# Side-chain swaps in a minibinder against a YARHG domain protein

The target is a YARHG domain-containing protein from Oceanidesulfovibrio marinus: MKYYILLALFLMLTVPAHADDLFNGMDCNGTTPIPEEYEMAYFKLVPKTETYYLPGETITLGNATSPYVNYVYRDKKFKNKDIPLFGNENITNTLRYLQNTYGQPHYAKDHAYCWPTEDYAICLKRFEFHLAKVGVFCRDQIFKHKESPNKKSEYSSQQ

The starting binder has 78 residues: MLIKILAILAYKLYKNYPKNKTILKIPQILHQFVSEARGGDNYEEGGDPNDPDQTEESLEKQQKEDEKEEKKILKMLA

Binder helices 1 and 2 cover the target's F86, F127 and L131. A long loop crosses the target's strands, and helix 3 runs from the target's R96 to R126 and F129. All structures and binding changes here are computed predictions, not observations. Each mutant is compared with the reference, the best design so far.

## Y43F and Q62E

With Y to F at position 43 and Q to E at position 62, the binder is predicted to bind about the same. In the loop, F43 keeps the target's C114, C123 and F137 but exchanges A112 and I142 for K133. On helix 3, E62 turns glancing contacts into a hydrogen bond to the target's H111 and a salt bridge with R126. Binder E60 loses its bridge to R96, perhaps offsetting this. Neither swap is kept.

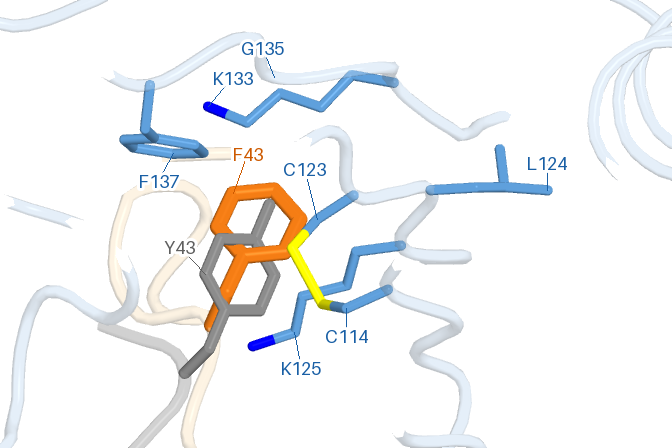
Y43F beside target C114, C123, K133 and F137, with the old side chain gray, the new one orange and target residues blue. Dashes in these pictures mark polar contacts in a single prediction; the text follows the consensus of the predictions, so the two can differ.

## E36M and E44D

For E to M at position 36 and E to D at position 44, predicted affinity is similar to the reference. On helix 2, methionine adds the target's L45 to an existing contact with V46, while loop residue 44 goes from grazing F143 to grazing Y107. The extra hydrophobic contact brings no evident net benefit, and both swaps are dropped.

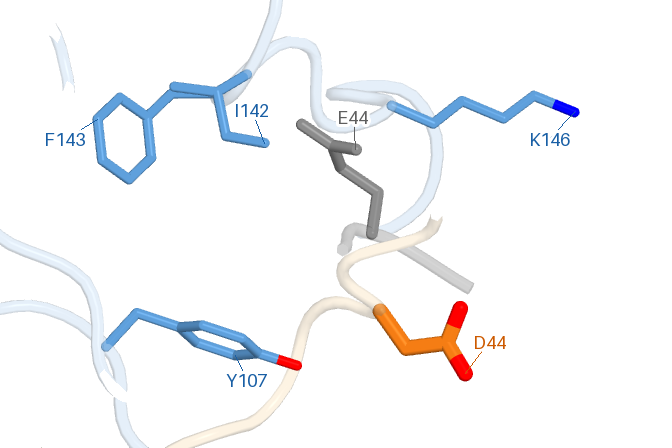
E44D with target Y107, I142, F143 and K146.

## E44Q

Following E to Q at position 44, the binder is expected to bind as strongly as before. Glutamate only brushes the target's F143 and glutamine finds no stable partner, so the charge seems dispensable in this pose. The reference stands.

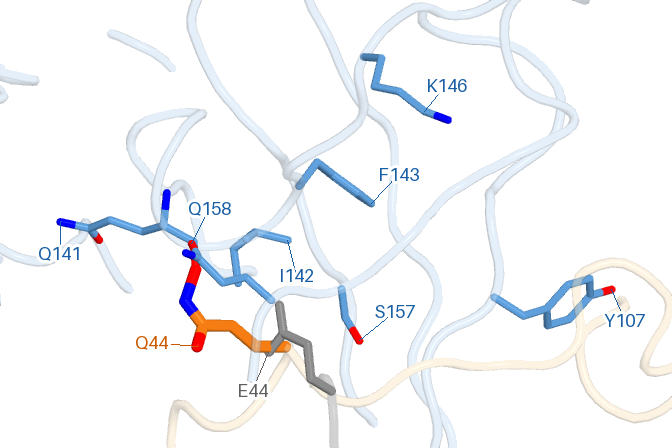
E44Q with target Y107, I142, F143 and K146.

## E45S and Q62E

Predicted binding holds with E to S at position 45 and Q to E at position 62. Loop residue 45 goes from no lasting contact to skimming the target's K146. E62 again engages the target's H111 and R126, and binder E60 again loses R96, suggesting a trade of salt bridges. Neither swap is retained.

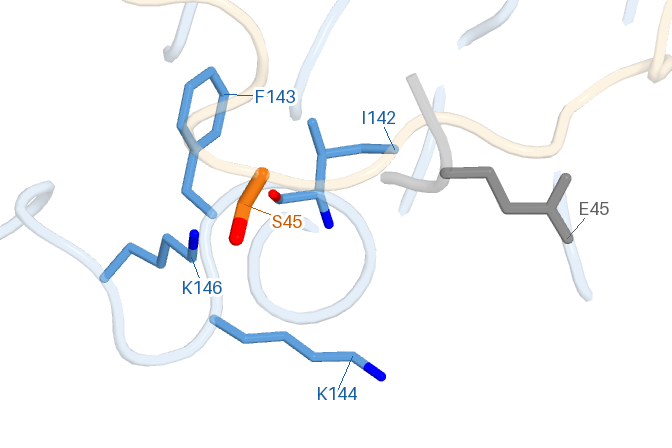
E45S near target F143 and K146, with the old binder laid onto the new pose.

## R38L

With R to L at position 38, the modelled hold on the target is essentially unchanged. Leucine on helix 2 still lies against the target's F127, but gives up the salt bridge with E128 and a backbone hydrogen bond to K125. Those polar links apparently add little net stability. R38 stays.

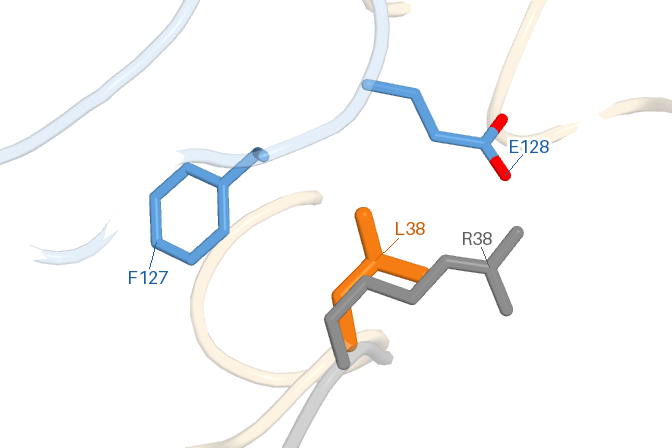
R38L with target F127 and E128.

## P27V and Q54N

P to V at position 27 with Q to N at position 54 gives a stronger predicted binder than the reference. Valine, like proline, rests on the target's F86, and restores a backbone NH that may steady helix 2. Loop residue 54 leaves the target's Y113 for Y107, hydrogen bonding through its backbone to Q99 and also to the backbone of P105. Either swap could be responsible, and the pair becomes the reference.

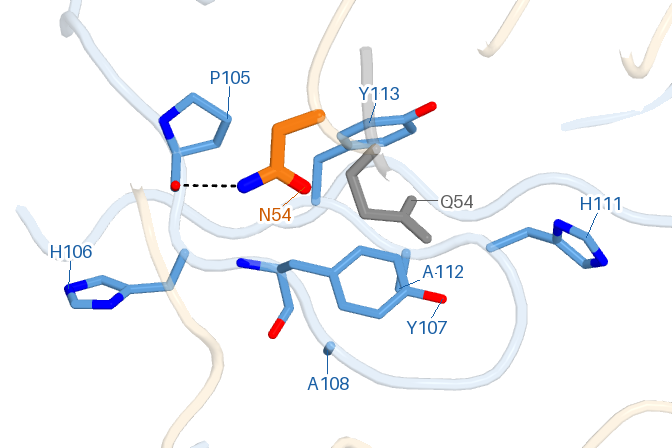
Q54N with target P105, Y107, A108 and Y113.

## K4V

With K to V at position 4, the binder is predicted to bind about equally well. On helix 1, lysine lies against the target's E128 and F129, whereas valine reaches only F129. A small hydrophobic group seems sufficient in this reference, but K4 stays.

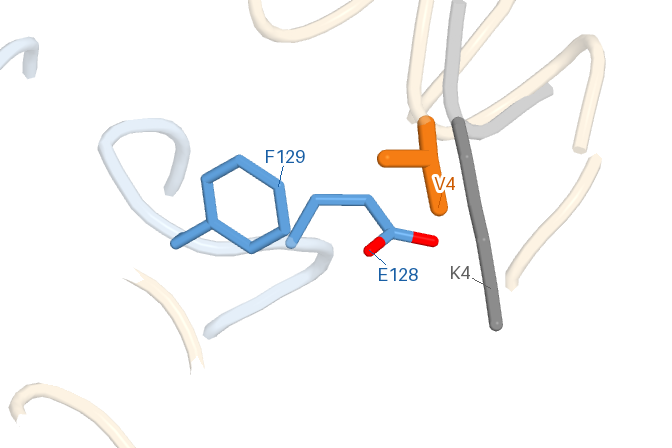
K4V with target E128 and F129.

## D66F

For D to F at position 66, predicted affinity is lower than the reference. The ring on helix 3 still touches the target's R126 and F129, but cannot replace aspartate's salt bridge with R126. Charge pairing probably matters more here than added surface, so D66 remains.

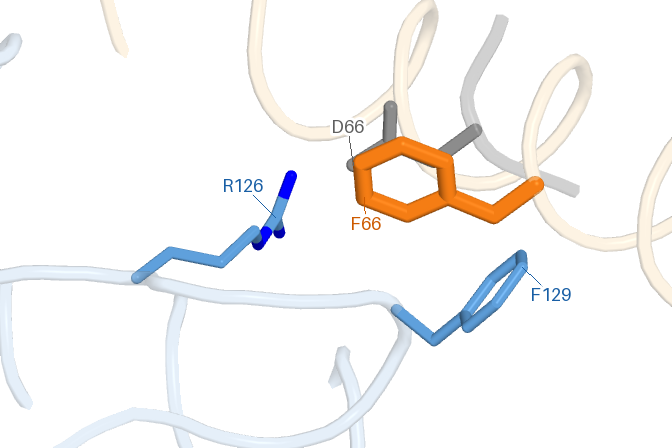
D66F with target R126 and F129.

## E69D

Following E to D at position 69, computed binding is about as strong as before. Both acids lean on the target's F129 from helix 3, so the extra methylene seems unnecessary. The reference is unchanged.

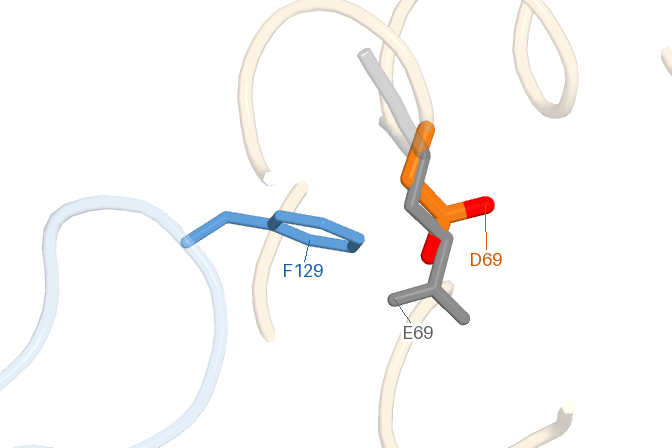
E69D with target F129.

## Q63M

Predicted binding improves with Q to M at position 63. Glutamine on helix 3 hydrogen bonds to the target's T92 and the backbone of N88. Methionine gives up those bonds and nestles among N88, I91 and R126, so flexible hydrophobic packing probably suits this spot better. Elsewhere, binder K4 gains a salt bridge with the target's E128, and the loop gains backbone bonds to A108 and K109. This mutant becomes the reference.

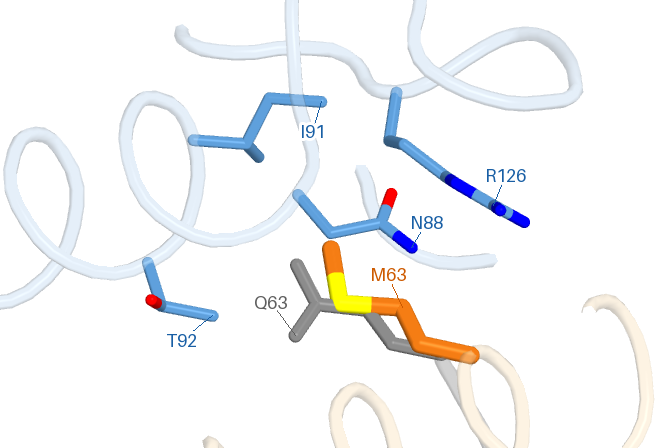
Q63M with target N88, I91, T92 and R126.

## K4F and Q28W

With K to F at position 4 and Q to W at position 28, the modelled hold loosens sharply. F4 keeps the target's E128 and F129 but loses the salt bridge. On helix 2, W28 exchanges the target's Y53 for T51 and loses glutamine's hydrogen bond to N70. Each ring displaces a polar interaction, but their costs cannot be separated. Both are discarded.

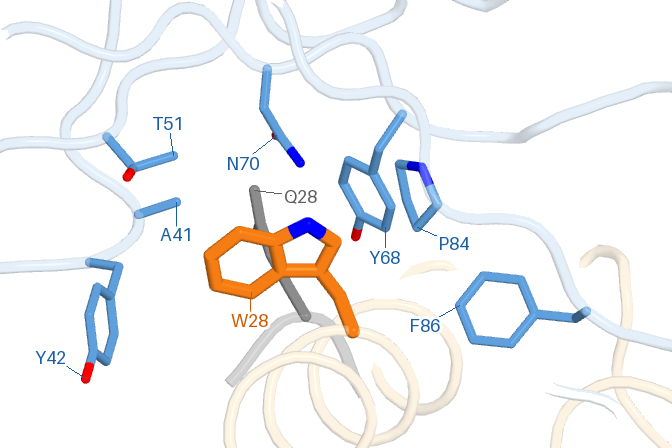
Q28W with target A41, Y42, T51, Y68 and N70.

## V27Y

V to Y at position 27 gives a far weaker predicted binder than the reference. Tyrosine keeps the target's F86, adds L131 and hydrogen bonds to the backbone of H130. These gains do not explain the drop, though shifted helix 1 contacts suggest the ring crowds its neighbours. V27 stays.

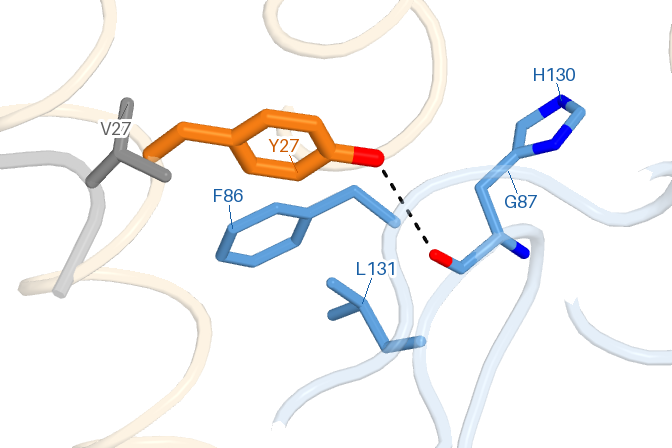
V27Y with target F86, H130 and L131.

## S35A

With S to A at position 35, the binder is expected to bind much the same. Both small residues sit against the target's F127 from helix 2. Serine's earlier hydrogen bond to the target's K133 is already absent in this reference, so the hydroxyl probably has little to offer. The swap is not kept.

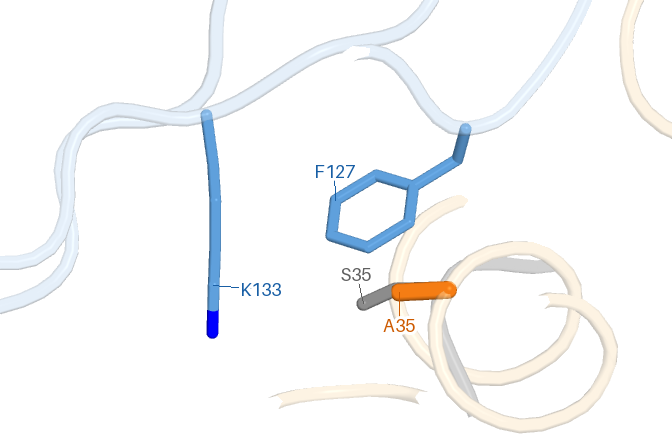
S35A with target F127 and K133.

## E70L

For E to L at position 70, predicted affinity is far below the reference. Leucine on helix 3 keeps the target's F129 but loses H130, including glutamate's hydrogen bond. The binder's loop also loses backbone bonds to the target's A108 and K109. A polar partner for H130 appears important, and E70 remains.

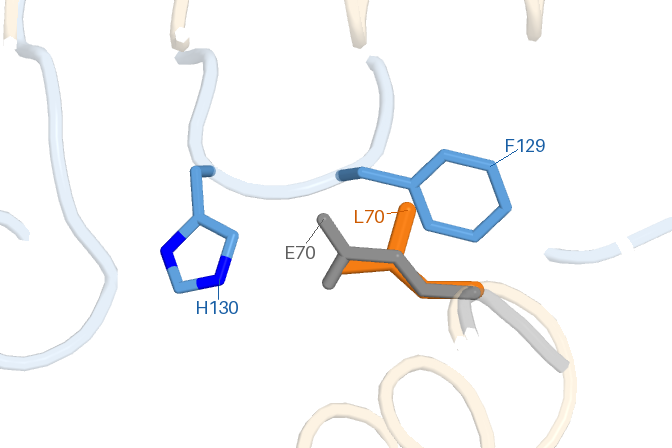
E70L with target F129 and H130.

## K4Y

Following K to Y at position 4, the binder is predicted to bind far more weakly. Tyrosine touches the target's E128 and F129 but forfeits the salt bridge. Valine was tolerated, though in a reference lacking that bridge, so lost charge, aromatic bulk or both may be responsible. K4 is retained.

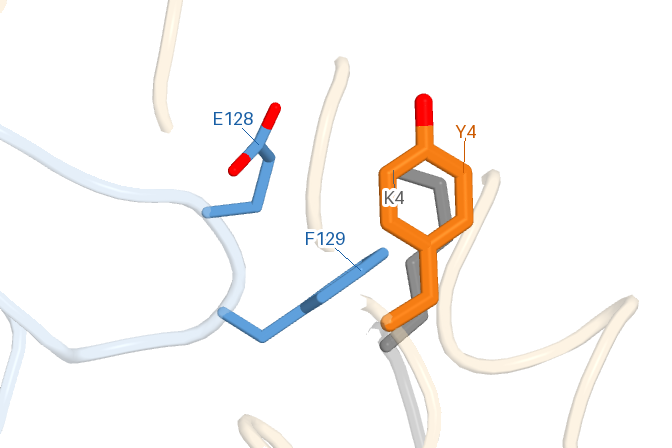
K4Y with target E128 and F129.

## K25A

Predicted binding holds with K to A at position 25. This helix 2 lysine initially pairs with the target's E39, but by now only grazes E39 and Y53. Alanine makes no persistent contact, and apparently little is lost. The reference stands.

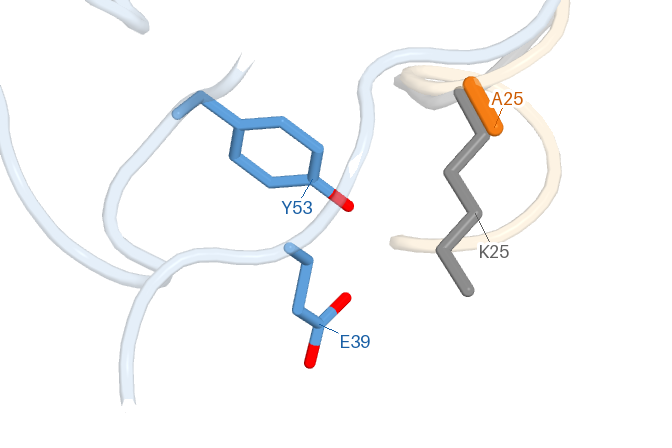
K25A with target E39 and Y53.

## What the predictions favor

The best design carries P27V, Q54N and Q63M, and is predicted to bind far better than the start, with a confidently modelled interface: MLIKILAILAYKLYKNYPKNKTILKIVQILHQFVSEARGGDNYEEGGDPNDPDNTEESLEKQMKEDEKEEKKILKMLA

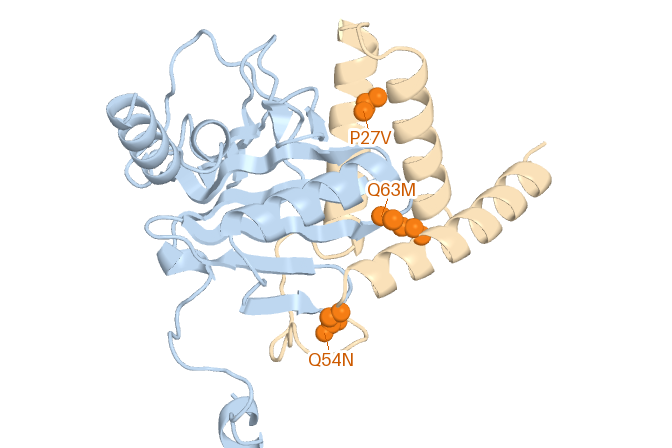
The final complex, with the target pale blue, the binder pale orange and side chains that differ from the start as orange spheres.

The predictions favor a flexible hydrophobic residue at binder position 63, against the target's I91, and acids at 66 and 70, facing R126 and H130. They also favor a compact residue at 27, over the target's F86, and asparagine at 54, although those swaps are only tested together. Lysine at 4 suits the target's E128, and glutamine at 28 supplies a hydrogen bond to N70. Binder Y11 and H31 help cover the target's F86 region but are never varied.

Binder positions 25, 35, 38, 44 and 69 tolerate the swaps tried, as do 36, 43, 45 and 62 in pairs. The changes to avoid are aromatic rings at 4 or 27 and hydrophobic replacements for the acids at 66 and 70, even though all keep contact with the target's aromatic residues.